# Side-chain changes in a minibinder for Zinc finger BED domain-containing protein 5

The target was Zinc finger BED domain-containing protein 5 from Ecdysozoa, in a sequence that may represent a single domain. Its site comprised a short, largely hydrophobic helix and nearby loops.

Target sequence: MVSADAKKKCRQYSQEYLKFGFIPSFYNETMPMCLLCQKVFTNDAMKRSKMKVHLERVHPDMKNKDVEFFKVLKEKIRNQPNLKSFFKAPGTVDY

Starting binder, with 88 residues and three helices: SNEMAKIMADGAKIADDHETFLAKPFNSDEDQLKAGRVILKNAKKTYKKSQKQLKKAKKDGDKQDIADLEILLPLLAQSISFLKAQQQ

In silico complex, binder last:
Amino acid sequence: MVSADAKKKCRQYSQEYLKFGFIPSFYNETMPMCLLCQKVFTNDAMKRSKMKVHLERVHPDMKNKDVEFFKVLKEKIRNQPNLKSFFKAPGTVDY
Amino acid sequence: SNEMAKIMADGAKIADDHETFLAKPFNSDEDQLKAGRVILKNAKKTYKKSQKQLKKAKKDGDKQDIADLEILLPLLAQSISFLKAQQQ
């Protein structure tokens, strides 16, 4: 039986959290990120109750969105071009 | 121009700092706020400079600066929006 001490450092993401609009942050999977406002939280917010409160209090207009809405939003955010890519030139492509 | 060179240098530093911010684990909300605040301030300053420079480039007909700034400005705005979200 895995002891409770083995989990005290880090709560693990559950796939059910997507229905509250949360994913693991793209760079640190131990820190949840709200897809609606993109705020990244510390790991102690990686639990159902904290995520539900955030959604209901900060994003009441969005509390009834289904999981498919959040799947689409996740991919939109993942695929956005970013500032770093602008300054990273391909090795052989100069304008 | 000299101002365009400064904008690009500042933008590149903001891009590096934003990437470091994304990759760095934060042990506390205070550490996250401190790191984000510095980057946000610099990004807002650079955004304002870039807007002014775009207006100048359009007036001067500088096609290369227009193209660069029209790509850069939305990316800076995206970075600013993300960094604002971390400030609560």
């Amino acid at each position: 039986m895995v002891s409770a001490d083995a989990k005290k450092k880090c709560r693990q993401y559950s796939q059910e959290y997507l229905k509250f609009g949360f994913i693991p942050s793209f760079y640190n999977e131990t820190m949840p990120m709200c897809l609606l406002c993109q705020k990244v939280f510390t790991n102690d917010a990686m639990k159902r109750s904290k995520m539900k409160v955030h959604l209901e209090r900060v994003h009441p207009d969005m509390k009834n969105k289904d999981v498919e809405f959040f799947k689409v939003l996740k991919e939109k955010i993942r695929n956005q071009p970013n500032l770093k890519s602008f300054f990273k030139a391909p090795g052989t492509v100069d304008y | 121009s000299n101002e365009m060179a400064k904008i690009m240098a500042d933008g590149a530093k903001i891009a590096d700092d934003h990437e470091t911010f994304l990759a760095k684990p934060f042990n506390s909300d205070e550490d996250q706020l401190k790191a984000g605040r510095v980057i946000l301030k610099n990004a807002k300053k650079t955004y304002k400079k870039s807007q002014k420079q775009l207006k100048k480039a359009k007036k001067d007909g500088d096609k290369q600066d227009i193209a660069d700034l029209e790509i850069l400005l939305p990316l800076l705005a995206q970075s600013i929006s993300f960094l604002k979200a971390q400030q609560q």

None of the binders was made or assayed, and all structures and binding effects were computed. Below, residues belong to the binder unless assigned to the target.

Initially, M8, A12, I14 and A15 in helix 1 and I71, L72, L75 and L76 in helix 3 gathered around the target's helical L83, F86 and F87. D16 formed a salt bridge with target K84, while L22, Q32, Q78, F82 and Q86 reached the target's loops.

## 1. A15->F + Q32->F + I71->Y

The design carrying A15->F + Q32->F + I71->Y ranked far worse than the start, which remained the working design. A15 had nestled against target L83, K84 and F87, Q32 in helix 2 had hydrogen-bonded to the backbone of target V40, and I71 had rested on target F86. The variant could not be placed reliably, perhaps because its aromatic rings needed too much room.

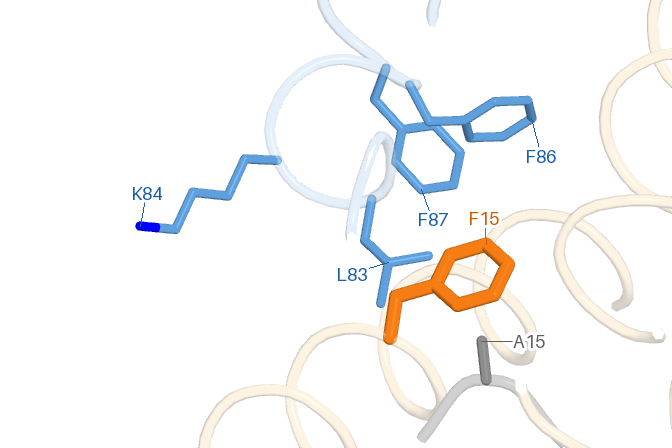
A15->F is shown with the old side chain gray, the new one orange, and target L83, K84, F86 and F87 blue. Dashes in these pictures mark polar contacts in a single prediction; the text counts only contacts that most of the models share.

## 2. I71->F + Q78->N

With I71->F + Q78->N, the binder was predicted to bind far worse, and both changes were dropped. In helix 3, I71 had met target F86, while Q78 had lain against target Q80 and hydrogen-bonded to the backbone of target P81. No dependable complex emerged. The shorter asparagine may have fallen short of that backbone, or the new ring may have crowded target F86.

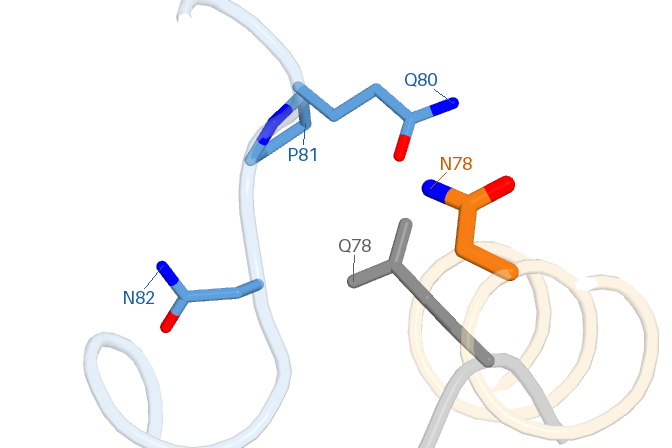
Q78->N is shown beside target Q80, P81 and N82.

## 3. L22->K + F26->Y

The pair L22->K + F26->Y ranked better and gave the new working design. In helix 1, K22 preserved leucine's packing against target Y27 and added a hydrogen bond to it. Lysine suits such a partner, offering a hydrocarbon stem to the ring and an amine for polar contact. Loop position 26 had no persistent target contact before or after, so K22 was the likelier contributor, although it was not isolated.

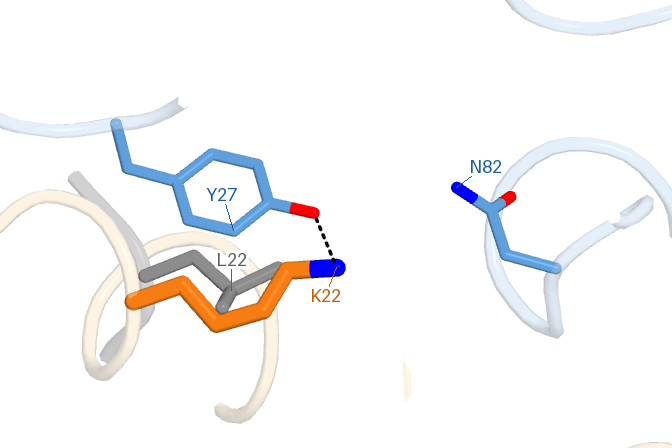
L22->K appears with target Y27 and N82.

## 4. A12->F + K22->M + Q86->Y

Together, A12->F + K22->M + Q86->Y were predicted to be very harmful and were discarded. F12 still met target F87, and M22 met target Y27 without the hydrogen bond. In helix 3, Q86 had hydrogen-bonded to target Q38, K39 and V40, whereas Y86 only grazed target M31. The binder shifted, losing the D16 salt bridge and the Q78 hydrogen bond, although E19 gained a salt bridge to target K84. Extra bulk and lost polar anchors plausibly both contributed.

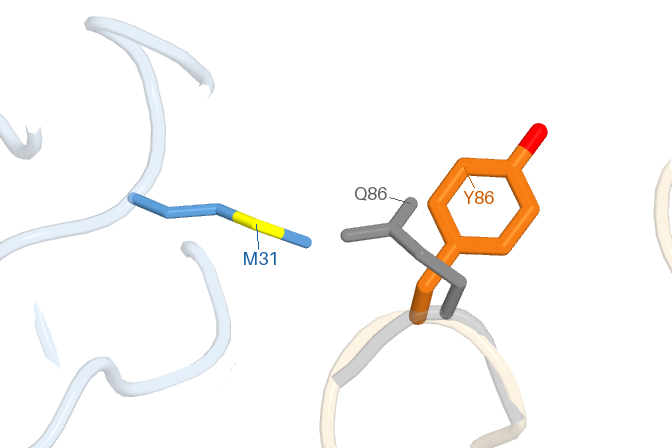
Q86->Y is shown near target M31, with the old binder laid onto the new pose.

## 5. M8->Y + A85->D

M8->Y + A85->D ranked far worse, leaving the working design unchanged. M8 had lain across target F86 and F87, and A85 in helix 3 had just brushed target C37 and K39. The new binding mode was uncertain. A rigid tyrosine may have fitted the phenylalanines less readily than flexible methionine, though the added charge could also have mattered.

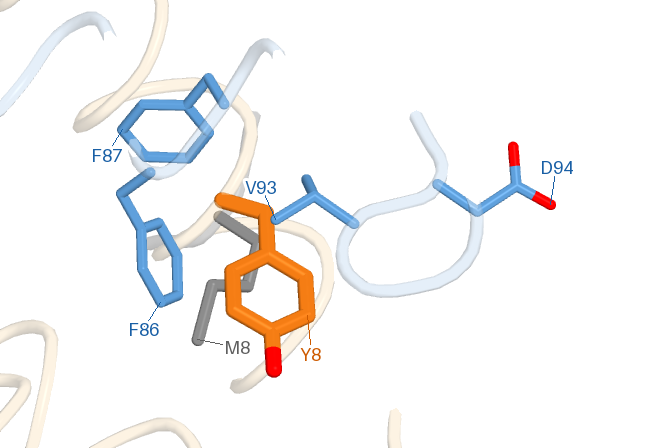
M8->Y is drawn with target F86, F87, V93 and D94.

## 6. S79->W + F82->T

The S79->W + F82->T design was predicted to bind far worse and was set aside. In helix 3, S79 had scarcely reached target L83, while F82 had covered target Q38 and V40. No reliable placement followed, possibly because the changes overfilled one spot while stripping hydrophobic surface from another.

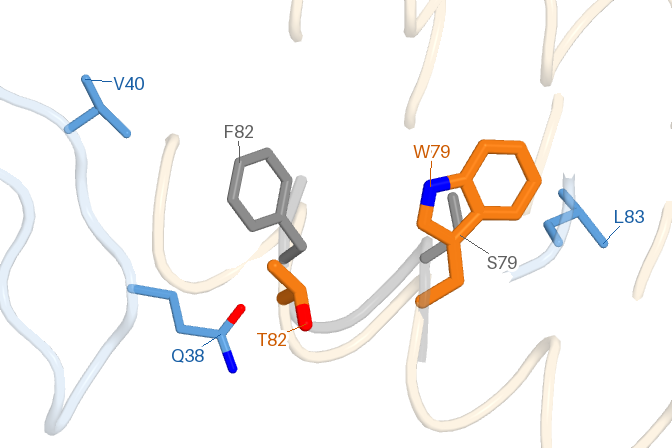
S79->W + F82->T are superimposed on the earlier pose beside target Q38, V40 and L83.

## 7. K22->L + L75->K

Introducing K22->L + L75->K made the design rank far worse, so neither was kept. L75 had sat centrally against target P81, N82, L83 and F86, where a charged amine would probably be costly to bury. Leucine at 22 also lacked the amine available for bonding to target Y27. The resulting complex was too uncertain to inspect.

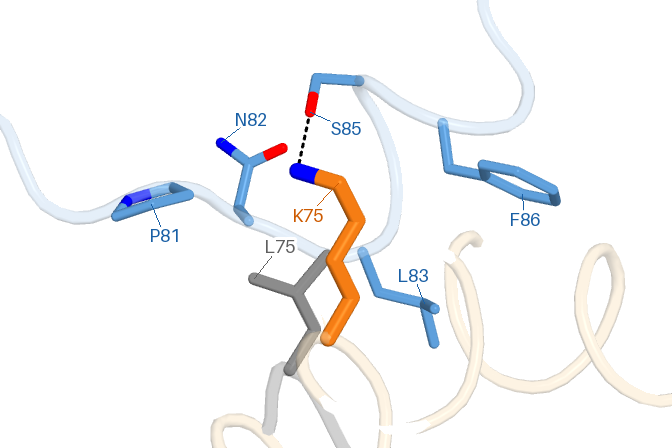
L75->K is shown among target P81, N82, L83, S85 and F86.

## 8. A15->D + D16->N + L72->S

A15->D + D16->N + L72->S was predicted to be highly harmful and was rejected. A15 and L72 had helped cover the target's hydrophobic helix, and D16 had paired with target K84. The variant had no trustworthy pose, consistent with making two nonpolar contacts polar while neutralizing a salt-bridge partner.

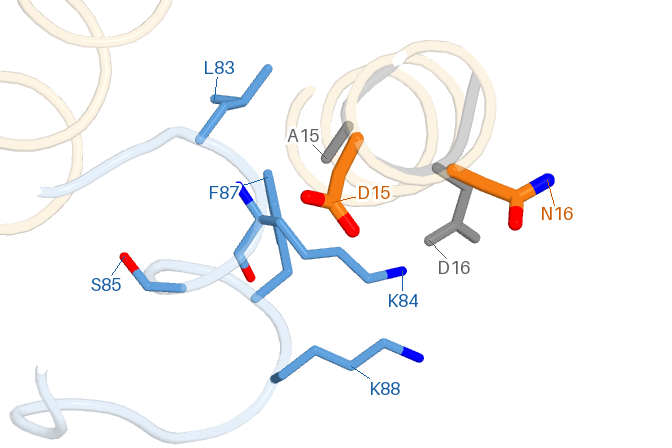
A15->D + D16->N are overlaid on the earlier pose near target L83, K84 and F87.

## 9. G11->F + A23->L + L75->Q

The combination G11->F + A23->L + L75->Q ranked far worse and was not retained. In helix 1, G11 had lightly touched target L83 and F87, as A23 had target Y27. No convincing arrangement was found. Glycine may have left necessary room for the target's side chains, and glutamine probably suited the hydrophobic surroundings of position 75 poorly.

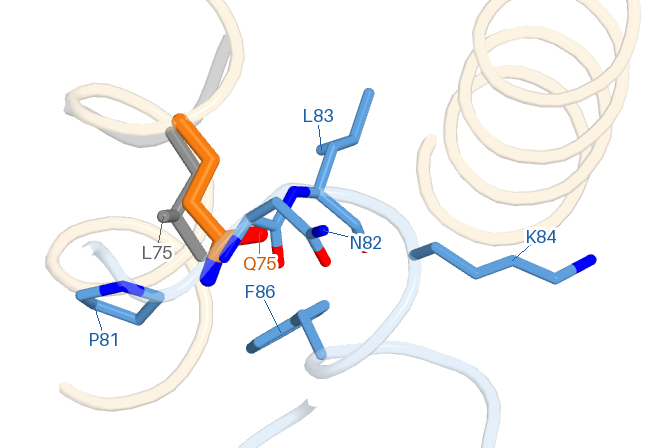
L75->Q is laid onto the earlier pose with target P81, N82, L83 and F86.

## 10. H18->E + S81->N

With H18->E + S81->N, the binder was predicted to bind far better, and it became the working design. Neither H18 in helix 1 nor S81 in helix 3 had made lasting contact with the target. Afterwards, E18 merely brushed target L83, N81 still lacked a steady partner, and L75 lost its packing against target P81. The contacts did not explain this gain.

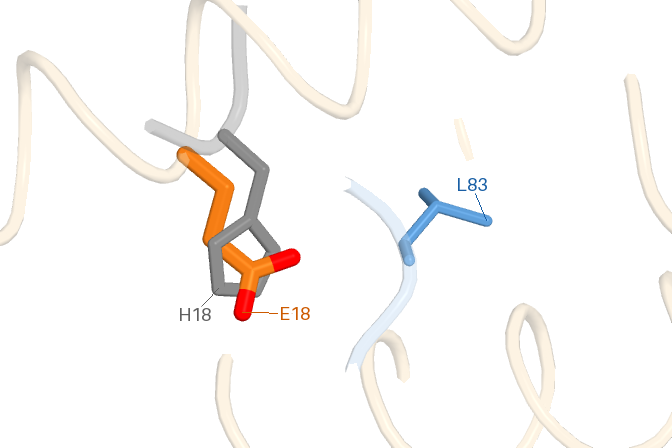
H18->E appears beside target L83.

## 11. P25->L + D65->A + S79->T

P25->L + D65->A + S79->T ranked better, and all three changes were carried forward. Loop residue P25 had skimmed target N28 and M31, whereas L25 settled against target Y27. T79, like serine, only just reached target L83. A65 in helix 3 newly grazed target Y95, which also gained packing from M4 and hydrogen bonds from D68 and the Q64 backbone.

In exchange, A23 and Q32 lost hydrogen bonds to target N28 and V40, respectively, and F82 left target Q38. Fuller engagement of the target's tyrosines may have outweighed these losses, but no single change could be credited.

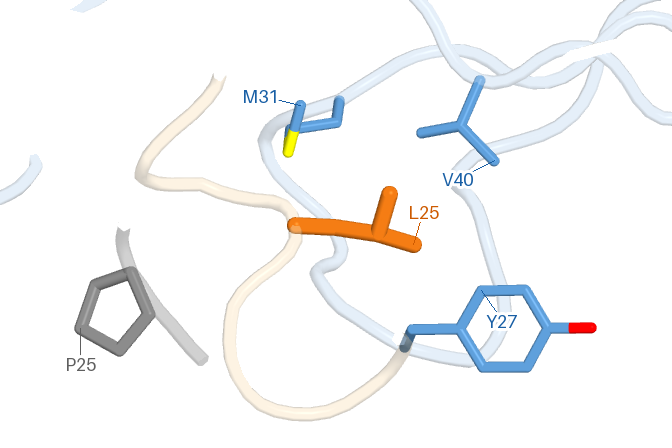
P25->L is shown with target Y27, M31 and V40, the old binder superimposed on the new pose.

## 12. G11->D + L25->P + L75->F

The changes G11->D + L25->P + L75->F were predicted to be very harmful and were abandoned. G11 had bordered target L83 and F87, L25 had met target Y27, and L75 had fitted against the target helix and the loop before it. No pose was credible. Likely difficulties included a charge beside hydrophobic residues and an oversized ring at the centre.

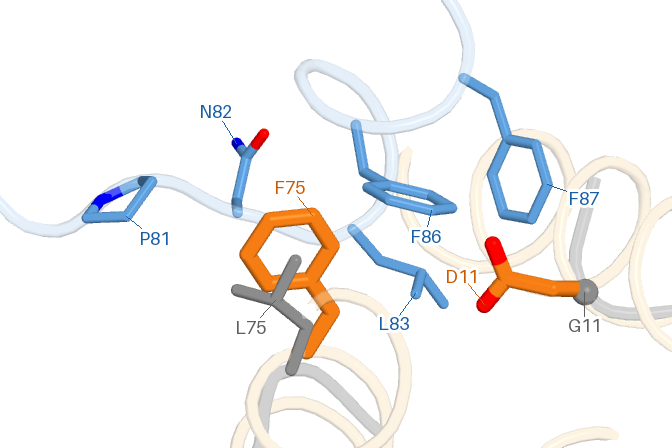
G11->D + L75->F are overlaid on the earlier pose with target P81, L83, F86 and F87.

## 13. Y26->S + Q78->L

Y26->S + Q78->L was predicted to be harmless, ranking about the same, and the working design stood. Serine, like tyrosine, made only glancing contact with target N28 and M31. L78 traded the hydrogen bond to the backbone of target P81 for packing against target Q80, suggesting that this bond was replaceable.

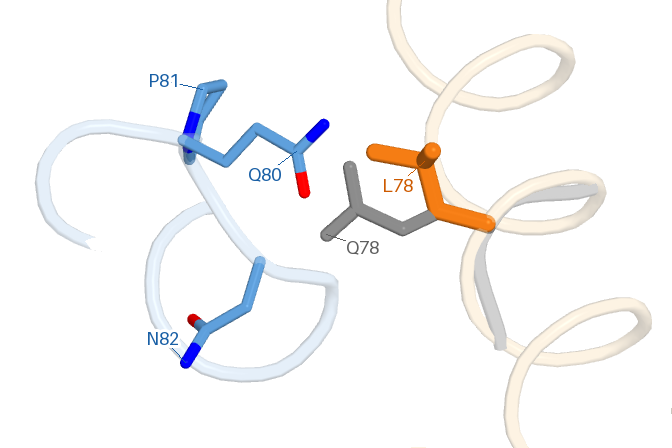
Q78->L is drawn beside target Q80, P81 and N82.

## 14. A5->W + K22->V

The design with A5->W + K22->V ranked far worse and was dropped. Both helix 1 positions kept their partners, W5 lying against target Y95 and V22 against target Y27, and E19 gained a salt bridge to target K84. These contacts left the decline unexplained, although valine's low helix propensity may have contributed.

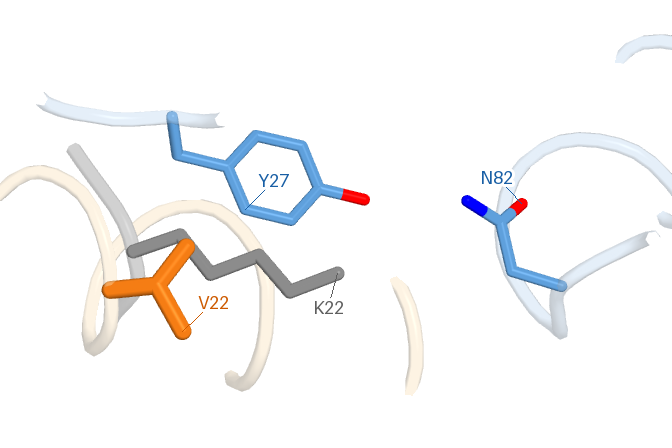
K22->V is shown with target Y27 and N82.

## 15. A15->D + E19->K + L75->V

After A15->D + E19->K + L75->V, the binder was predicted to bind far worse, and the working design was retained. A15 had touched target L83 and K84, and E19 had also met that lysine. The variant could not be positioned with confidence. Aspartate beside a leucine, repulsion between lysines and valine's shorter reach at central position 75 were all plausible causes.

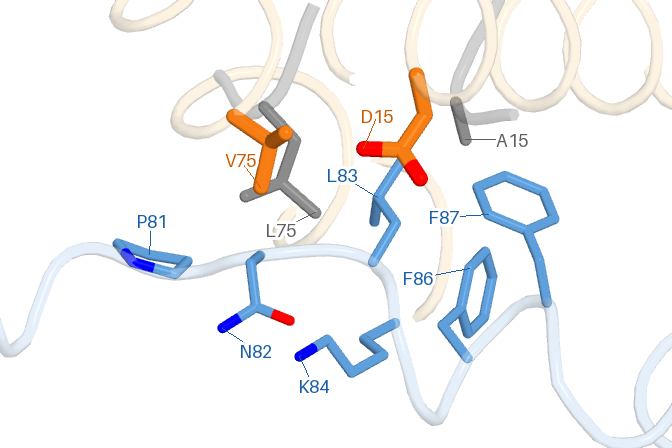
A15->D + L75->V appear among target P81, L83, K84, F86 and F87.

## 16. M4->F + Q64->L

M4->F + Q64->L ranked worse and was not adopted. M4 in helix 1 had rested on target Y95, while Q64 in helix 3 had contacted target V93 and made a backbone hydrogen bond to target Y95. Neither replacement held a steady contact, and D68 also lost its hold on that tyrosine. Greater hydrophobicity apparently could not substitute for the earlier fit.

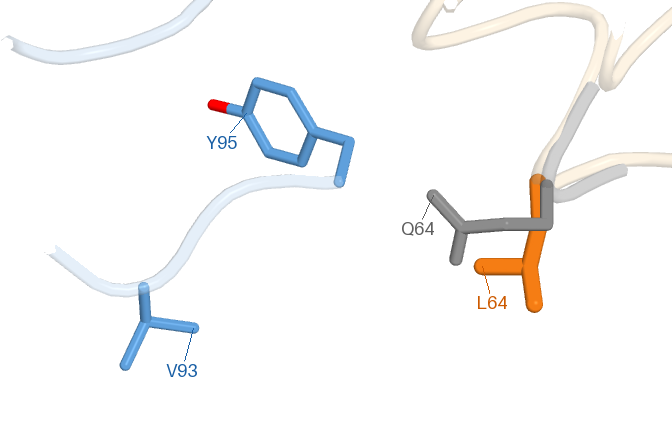
Q64->L is shown near target V93 and Y95.

## 17. L72->H + T79->W

The pair L72->H + T79->W was predicted to be strongly harmful and was discarded. L72 had contacted target F86 and F87, but H72 kept only the latter. W79 pressed against target L83, while I14 lost that contact. Target K84 lost A15 and its salt bridge with D16, pairing with E19 instead. Tryptophan may have displaced helix 1 contacts, and the more polar histidine may have suited the phenylalanines poorly.

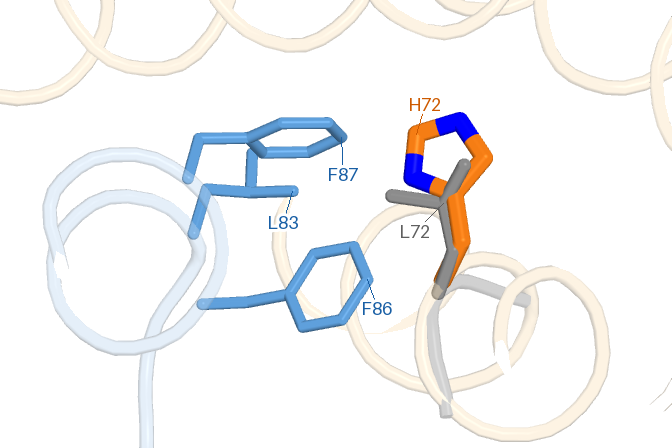
L72->H is drawn with target L83, F86 and F87.

## The resulting binder and the target's preferences

The best overall was design 11, which ranked far better than the start and had a confidently predicted interface. It carried H18->E + L22->K + P25->L + F26->Y + D65->A + S79->T + S81->N.

Final sequence: SNEMAKIMADGAKIADDEETFKAKLYNSDEDQLKAGRVILKNAKKTYKKSQKQLKKAKKDGDKQAIADLEILLPLLAQTINFLKAQQQ

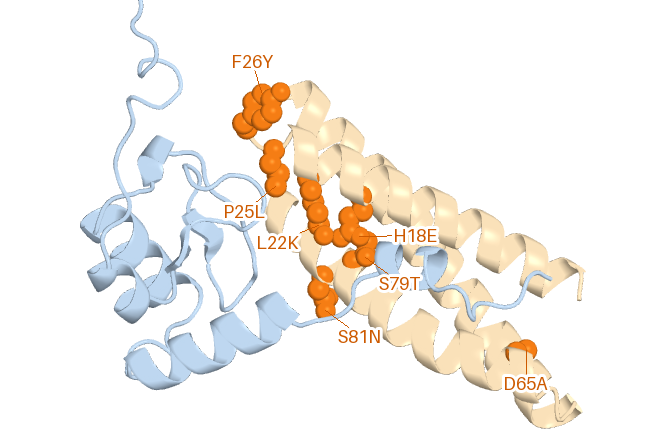
The final complex is shown with the target pale blue, the binder pale orange, and side chains differing from the start as orange spheres.

The predictions favored preserving the aliphatic surface around target L83, F86 and F87: flexible M8, branched I14, I71, L72, L75 and L76, and small residues at 11, 12, 15 and 79. Around it, they favored acidic D16 opposite target K84, the Q86 amide against the backbone of target Q38 and V40, and K22 and L25 on target Y27. M4, A5, Q64 and D68 supplied mixed packing and hydrogen bonding to target Y95, while position 78 tolerated glutamine or leucine.

Predicted gains came from changes at the margins, including the unexplained benefit of E18 with N81. Although changes were never assessed singly, every design that put an aromatic, polar or charged residue into the aliphatic centre ranked far worse. The predictions therefore favored avoiding new bulk and polarity there and refining the rim instead.